Designing a minibinder for an unannotated Actinomycetota protein

A tyrosine on one of the target's strands offers a binder both a broad aromatic ring and a stretch of backbone for hydrogen bonding. Beside it lie a short loop and a helix rich in small nonpolar residues. The target is an unannotated protein from Actinomycetota, possibly just one domain of it, and the binder is a helical miniprotein of 94 residues. Every structure and every verdict on binding here comes from computation, not experiment.

Target sequence: MGQTAGMDRSNPSLGCTYFNQLSYRYVAGDADAILELDVTDDLRGPNGGVHAGITSVLADVAGAMAIAARTERGGATSSVSVHCLAPAKVGPLRATANMLRASKNSAIADVQVTDVGNDGRLVAVAHITCGLFAAS

Starting binder: SGELEKLAEFLQKNILKMSLKDIDEMEKKIVKTLKDLGLEEAAKKVELEYRKFRVVWKRLGERNGNPELQENIKETLAEGVAKVLKKYQKELDN

The two are predicted to dock like this:
Amino acid sequence: MGQTAGMDRSNPSLGCTYFNQLSYRYVAGDADAILELDVTDDLRGPNGGVHAGITSVLADVAGAMAIAARTERGGATSSVSVHCLAPAKVGPLRATANMLRASKNSAIADVQVTDVGNDGRLVAVAHITCGLFAAS
Amino acid sequence: SGELEKLAEFLQKNILKMSLKDIDEMEKKIVKTLKDLGLEEAAKKVELEYRKFRVVWKRLGERNGNPELQENIKETLAEGVAKVLKKYQKELDN
């Protein structure tokens, strides 16, 4: 059983404890980060597909992880750009993230989101930009 | 029979029993073994798998705390590292 504690400043989260509880799965592969999210009915918006906000959180997490793995630096998301291309109806949703570029204090990742249960249909594309903390 | 294949099998069999400290020590052993064999590219690929593991562990494994997710993250590390080791064992055998 997973645990989410109250706000503990020594234990940083994905931005809030609410999103930390989503049913994530780490996936092996050649991309800088591959993350899946199970689709449950409580994630659906009015059109029956996964709410764009949930897709955006998945993309942000995967993109930030890709940047962290490639730069070996901590950072914080500075922008999330998501284009929803098709309803994400079945799941799991798979976010495949690769860092595109890092400069001195920033980096950007490309994220492709596919609906695995619907033949891998591309449901969203995203770019995630992070500001990078000083290297330790 | 091959050293890299034995390391891959050991890691996959035991990863769920290993502490984070054990996992770090295993990386050092695997990387040293690969470098001693002259397999610098393989060593870099293994180091990358461990960096990915540390990132996902810190951002999801610790924060979520779900044992199933934690086991998934450990098994995925073992799978990624084992794939590299088995690939380069085949190249050594040829």

The binder faces the site with its third and fourth helices. Helix 3 runs past the target's Met65, Ala68 and Ala69, while helix 4 lies along Tyr26, the tyrosine just described. Each variant carries one or more replacements in the binder and is compared with the template, the best design up to that point.

1. What does K52N, in helix 3, do to the starting design? The calculation strongly disfavors it. The binder's Lys52 hydrogen bonds to the backbone of the target's loop residues Gly29 and Ala31 and rests against Asp32. With asparagine, no reliable bound arrangement emerges. A short, neutral amide probably cannot match the reach of lysine or its attraction to an acidic loop.

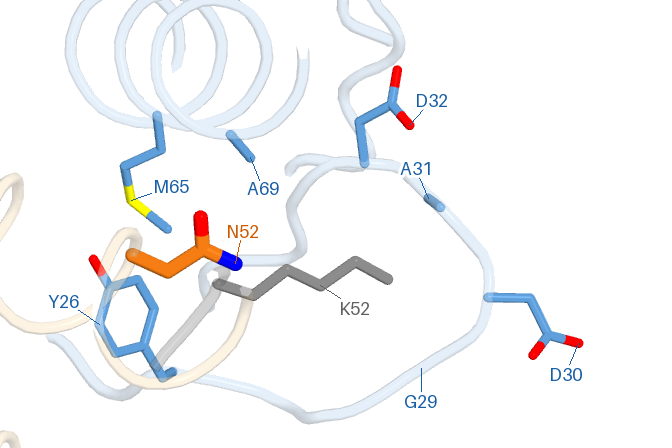
K52N near the target's Gly29, Ala31 and Asp32, with the old side chain in gray, the new one in orange and target residues in blue. In every panel, a dashed line is a polar contact in that particular model; the text follows the consensus of the predictions, so the two can differ.

2. How does asparagine fare one position earlier, in R51N? Predicted binding is about the same, and the template stays. The binder's Arg51 forms a salt bridge with the target's Glu72, and Asn51 still touches that glutamate and hydrogen bonds to it. A neutral polar contact appears to serve as well as the charge pair.

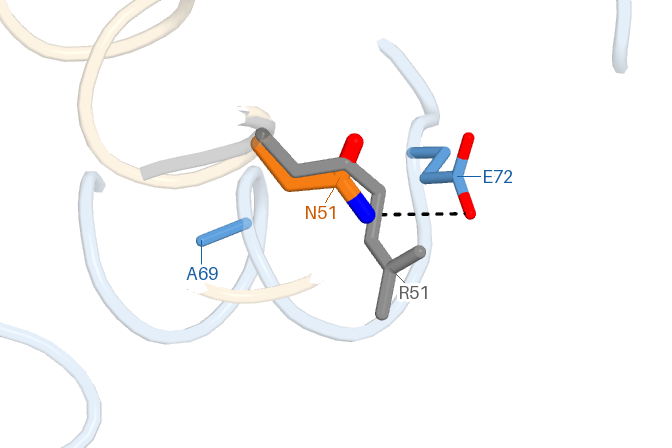
R51N with the target's Ala69 and Glu72.

3. Does swapping leucine for its isomer, L60I, matter in helix 3? This variant is expected to be a much weaker binder. The binder's Leu60 nestles among the target's Tyr24, Leu35, Val61 and Met65, whereas Ile60 reaches only Tyr24. The binder's Asn72 also stops leaning on the target's Tyr26. Isoleucine branches closer to the backbone, so the likely trouble is shape, since both side chains are hydrophobic.

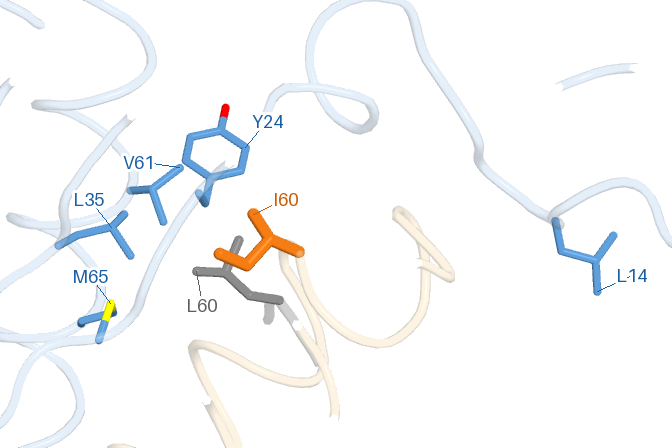
L60I with the target's Tyr24, Leu35, Val61 and Met65.

4. What comes of the aromatic replacements R51Y, R63W and I73F, spread over helices 3 and 4? Together they are heavily disfavored by the calculation. In the template, the binder's Arg51 pairs with the target's Glu72, Arg63 touches the target's Asn20, and Ile73 meets the target's Tyr26. The variant yields no trustworthy complex. The rings may be too bulky, but no single one can be blamed.

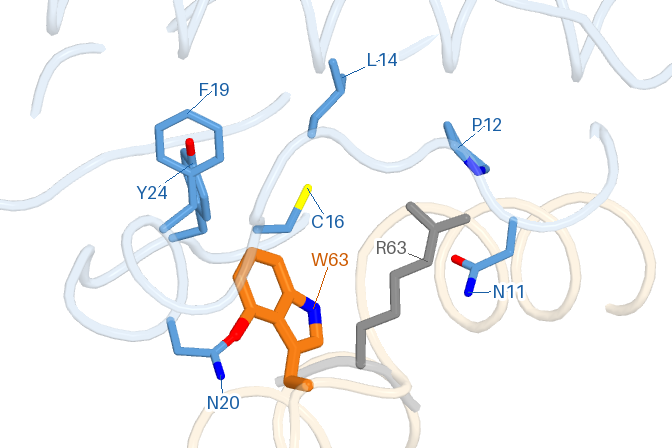
R63W with the target's Phe19, Asn20 and Tyr24.

5. What if helix 3 is trimmed by V56A? The result is expected to be a stronger binder, and it becomes the template. The binder's Val56 touches the target's Tyr26 and Met65, while Ala56 keeps only Tyr26. The binder settles differently, so that its Asn64 gains a hydrogen bond to the backbone of the target's Leu22 and its Asn72 leaves the target's Arg25. A smaller side chain plausibly lets the helix seat more comfortably, and alanine also suits a helix better than valine does.

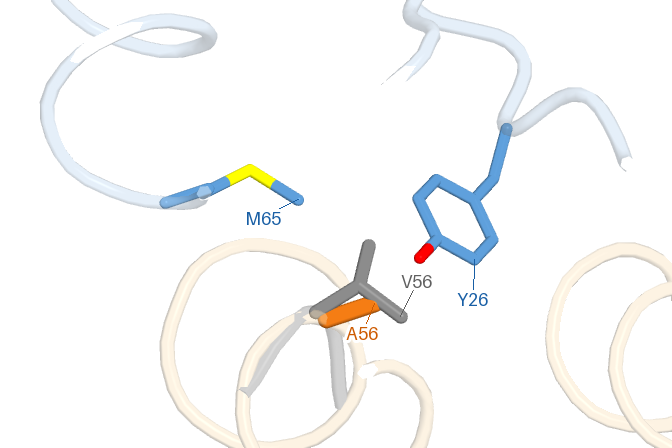
V56A with the target's Tyr26 and Met65.

6. Does a ring in helix 3, through R59Y, change the picture? The calculation has no real preference, so the template is kept. The binder's Arg59 lies against the target's Met65, and Tyr59 spreads over Ala64 and Ala68 as well. There seems to be room for a ring, though the wider contact brings no predicted gain.

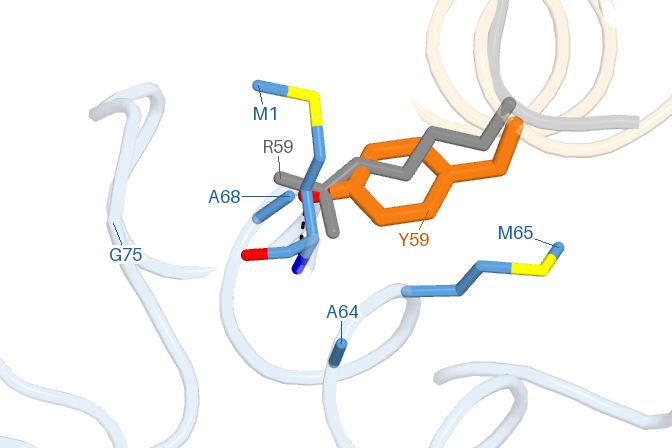
R59Y with the target's Ala64, Met65 and Ala68.

7. How do L48K and K52Q in helix 3 combine with L69M in helix 4? A weaker binder is expected. Leu48 has no lasting partner, but the binder's new Lys48 hydrogen bonds to the backbone of the target's Asp30. Gln52 keeps lysine's bond to the target's Ala31 and adds bonds to Asp32 and Tyr26, while Met69 touches the target's Arg25 in addition to Tyr24. However, the binder moves, losing its hydrogen bonds to the target's Ala69 and Leu22 and its Leu60 contact with the target's Leu35. The new bonds apparently do not make up for these losses and the missing charge at 52.

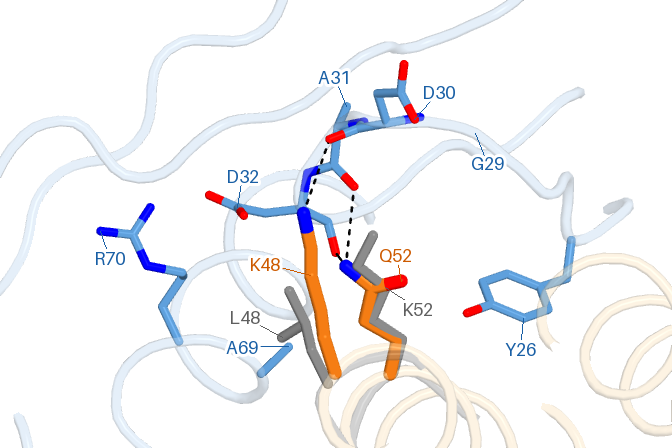
K52Q and L48K with the target's Tyr26, Asp30, Ala31 and Asp32.

8. What happens when helix 3 takes R51Q, A56M and R59E at once? Predicted binding falls sharply. The binder's Gln51 touches the target's Ala69 and Glu72 without arginine's hydrogen bond or salt bridge, and Glu59 stays against the target's Met65. Met56 extends beyond the target's Tyr26 to Leu35 and Met65, the binder shifts, and its Asn64 loses the bond to the target's Leu22. Refilling the space at 56 may undo the benefit of alanine, although the charge changes could also contribute.

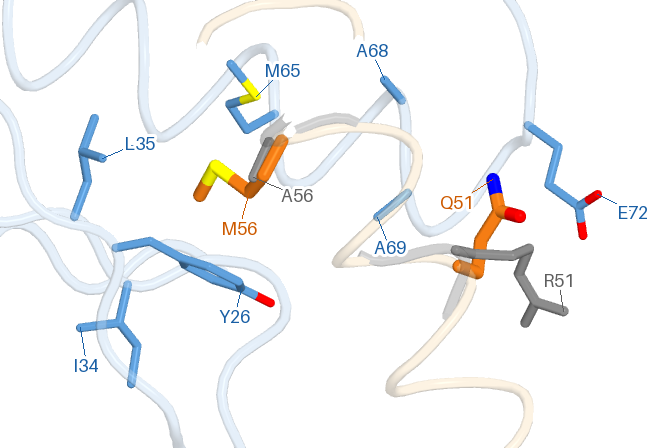
R51Q and A56M with the target's Tyr26, Leu35, Met65 and Glu72.

9. Can helix 3 accept the charge reversal K52E? The variant is expected to be a far weaker binder. In the template, the binder's Lys52 hydrogen bonds to the backbone of the target's Ala31 and lies beside Asp32. With glutamate, the binder finds no dependable placement. A carboxylate cannot donate a hydrogen bond as lysine does, and the target's Asp30 and Asp32 probably repel it.

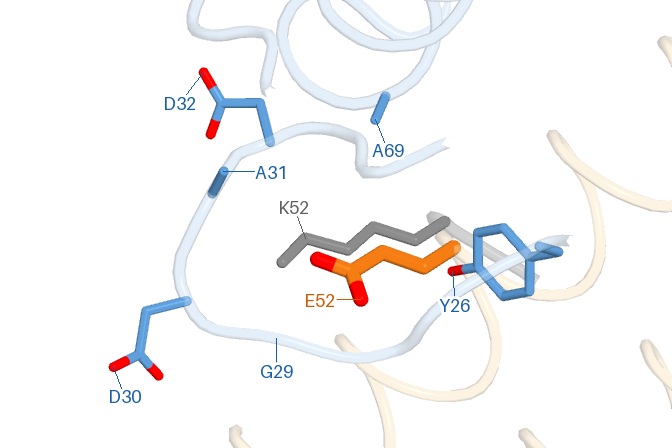
K52E with the target's Asp30, Ala31 and Asp32.

10. What about the nonpolar set K52M, R59L and T76V, in helices 3 and 4? It is disfavored by the calculation. The binder's Met52 still touches the target's Asp32 but cannot bond to Ala31, and Leu59 keeps the contact with the target's Met65. Val76 covers the target's Tyr26 and Ala28 as threonine does, but has no hydroxyl for the Tyr26 backbone. The binder's Glu79 also loses touch with that alanine. The missing hydrogen bonds are a likely cause, though their shares cannot be separated.

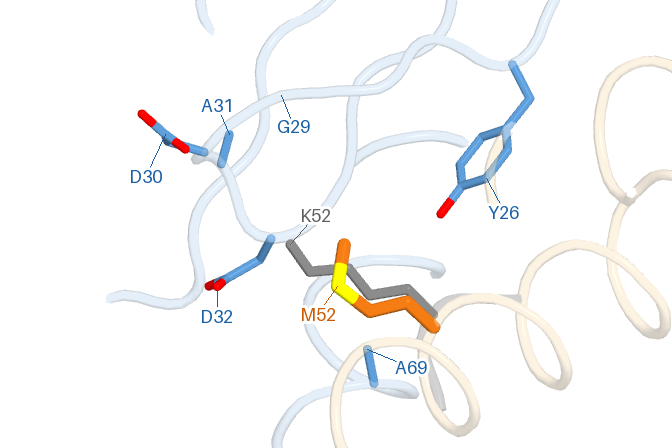
K52M with the target's Gly29, Ala31 and Asp32.

11. Does shortening a helix 3 leucine, L48A, make a difference? Expected binding is essentially unchanged, and the template stands. Neither leucine nor alanine holds a consistent contact with the target here, which may explain the indifference. The binder's Arg51 and Asn64 lose their hydrogen bonds to the backbone of the target's Ala69 and Leu22, suggesting that those bonds are dispensable.

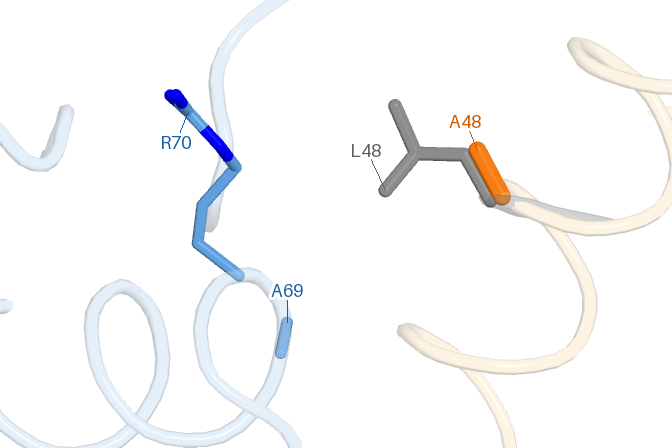
L48A with the target's Ala69 and Arg70.

12. Where does L69Y, in helix 4, lead? It leads to a binder that is expected to be weaker. The binder's Leu69 rests on the target's Tyr24, whereas Tyr69 touches Ser23 instead and hydrogen bonds to the backbone of Leu22. The binder is repositioned, its Leu60 leaves the target's Leu35, and its Asn64 gives up its own bond to Leu22. The ring seems to trade useful nonpolar contact for a less valuable polar one.

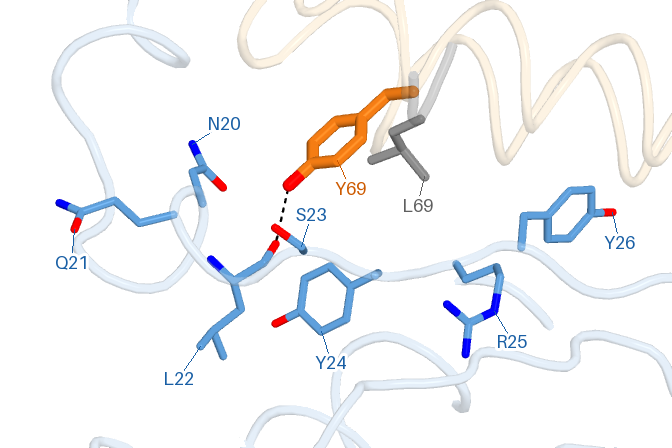
L69Y with the target's Leu22, Ser23 and Tyr24.

13. How does the binder respond to N66L, in the loop before helix 4, with L69I and N72W in that helix? The calculation disfavors this variant by a wide margin. In the template, Asn66 has no regular partner, Leu69 meets the target's Tyr24, and Asn72 both touches the target's Tyr26 and hydrogen bonds to its backbone. The variant gives no credible bound structure. Tryptophan in place of a small amide is a reasonable suspect, but the other replacements may matter too.

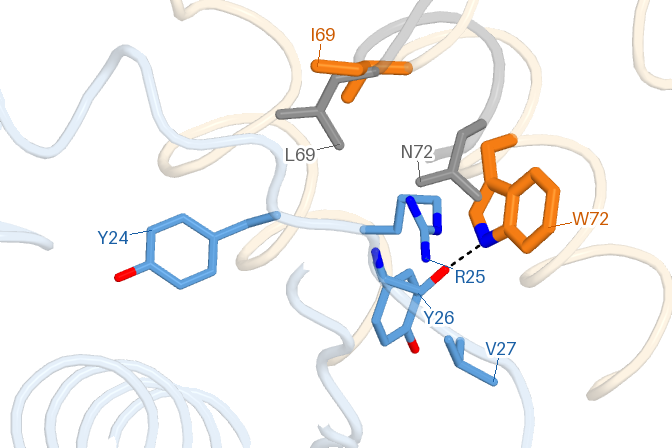
N72W and L69I with the target's Tyr24, Arg25 and Tyr26.

14. What does N72M do alone in helix 4? A much weaker binder is predicted. The binder's Met72 lies against the target's Arg25, giving up both the contact and the hydrogen bond that asparagine makes with Tyr26. The binder's Leu69 also comes away from the target's Tyr24. This suggests that the strand needs a compact polar partner here, which fits the outcome with tryptophan.

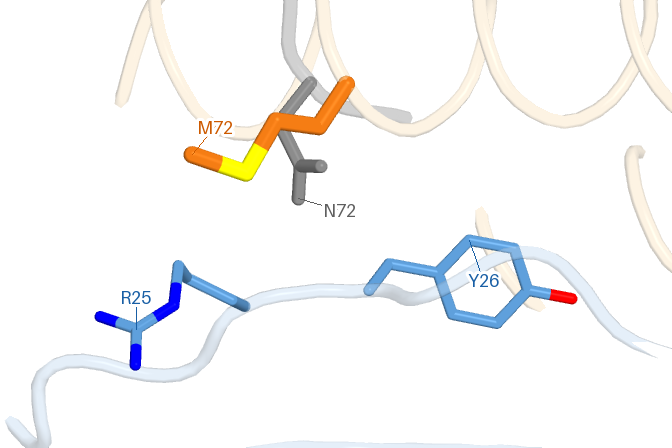
N72M with the target's Arg25 and Tyr26.

15. What follows from L48F, V55A and R59I, all in helix 3? The calculation favors this variant, which becomes the template. The binder's Phe48 reaches the target's Asp32, Ala69 and Arg70, where leucine has no steady hold. Ala55 keeps valine's contacts with the target's Met65, Ala68 and Ala69, and Ile59 adds Ala64 to Met65. The binder's Lys52 and Asn64 gain contact with the target's Ala69 and Asn20, respectively, although its Leu60 leaves Leu35 and the hydrogen bonds to Ala69 and Leu22 go. A small residue flanked by larger nonpolar ones may fit the target's helix better, but the credit belongs to the set.

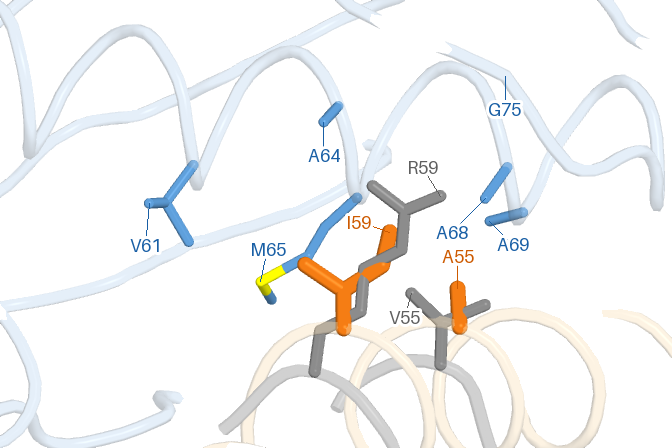
V55A and R59I with the target's Ala64, Met65, Ala68 and Ala69.

16. How do E49R, A55G and N64L play out in the same helix? This variant is expected to bind far more weakly. Position 49 stays clear of the target, and the binder's Gly55 only grazes the target's Met65, Ala68 and Ala69. Leu64 touches the target's Asn20 but cannot bond to its backbone as asparagine does. The binder's Phe48 loses the target's Ala69 and Arg70, and its Lys52 loses Ala69, despite a new salt bridge from its Arg54 to the target's Glu72. Glycine may loosen the helix and leave a gap, though the lost hydrogen bond could matter as much.

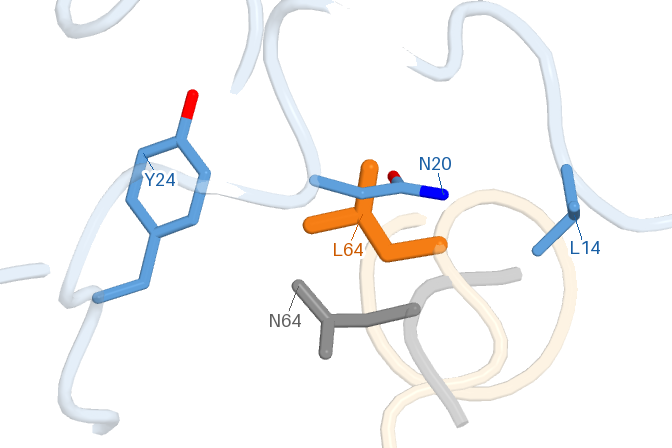
N64L with the target's Leu14, Asn20 and Tyr24.

17. What is the effect of A55F and A56L in helix 3, with N66R in the following loop? They are strongly disfavored by the calculation. The binder's Phe55 trades the target's Ala69 for Ala64, Leu56 extends past the target's Tyr26 to Leu35 and Met65, and Arg66 merely brushes the target's Gln21 to Ser23. The binder is displaced. Although its Arg51 regains the target's Ala69, its Lys52 moves to Met65 and loses Gly29, Ala31 and Asp32. The added bulk probably pries that lysine away from the loop.

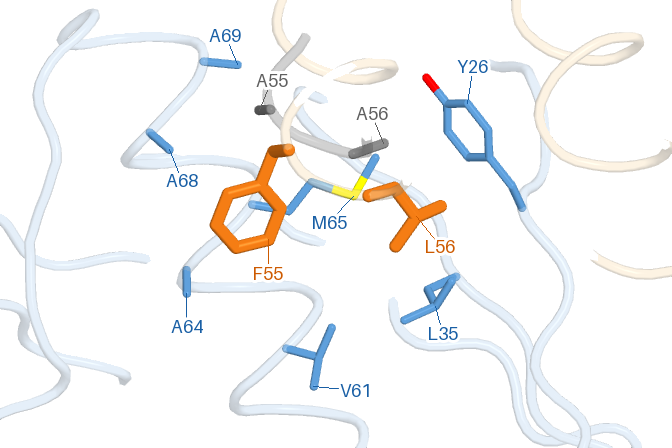
A55F and A56L with the target's Tyr26, Leu35, Met65 and Ala68.

The best design overall is variant 15, which carries L48F, V55A, V56A and R59I. It is expected to be a much stronger binder than the starting design, and its interface is modelled with confidence.

Final binder: SGELEKLAEFLQKNILKMSLKDIDEMEKKIVKTLKDLGLEEAAKKVEFEYRKFRAAWKILGERNGNPELQENIKETLAEGVAKVLKKYQKELDN

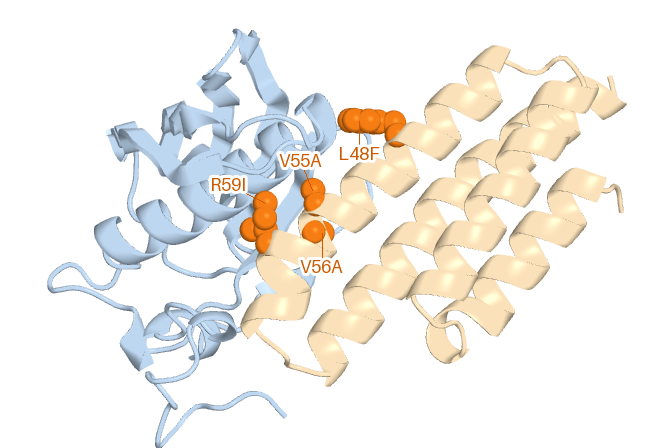
The final complex, with the target in pale blue, the binder in pale orange and the side chains that differ from the start as orange spheres.

What, then, does this target want? The predictions favor a binder with Lys52 reaching the backbone of the target's Gly29 and Ala31, beside Asp32. They also favor Leu60 against the target's Tyr24 and Met65, and Asn72 bonded to the backbone of the target's Tyr26. Thr76 bonds to that same backbone and Asn64 to that of the target's Asn20, though both are only tested alongside other replacements. Leu69 supplies an aliphatic contact with the target's Tyr24.

Between these anchors, the calculation prefers alanine at the binder's position 56. As a group, it also prefers Phe48, Ala55 and Ile59 along the target's helix. Positions 51 and 59 appear to allow some variety.

The predictions argue against a short, acidic or nonpolar side chain at the binder's position 52, isoleucine at 60, tyrosine at 69 and a large nonpolar residue at 72. With less certainty, they also discourage glycine at 55 and bulk at 55 or 56, where the helices seem to need to sit close together.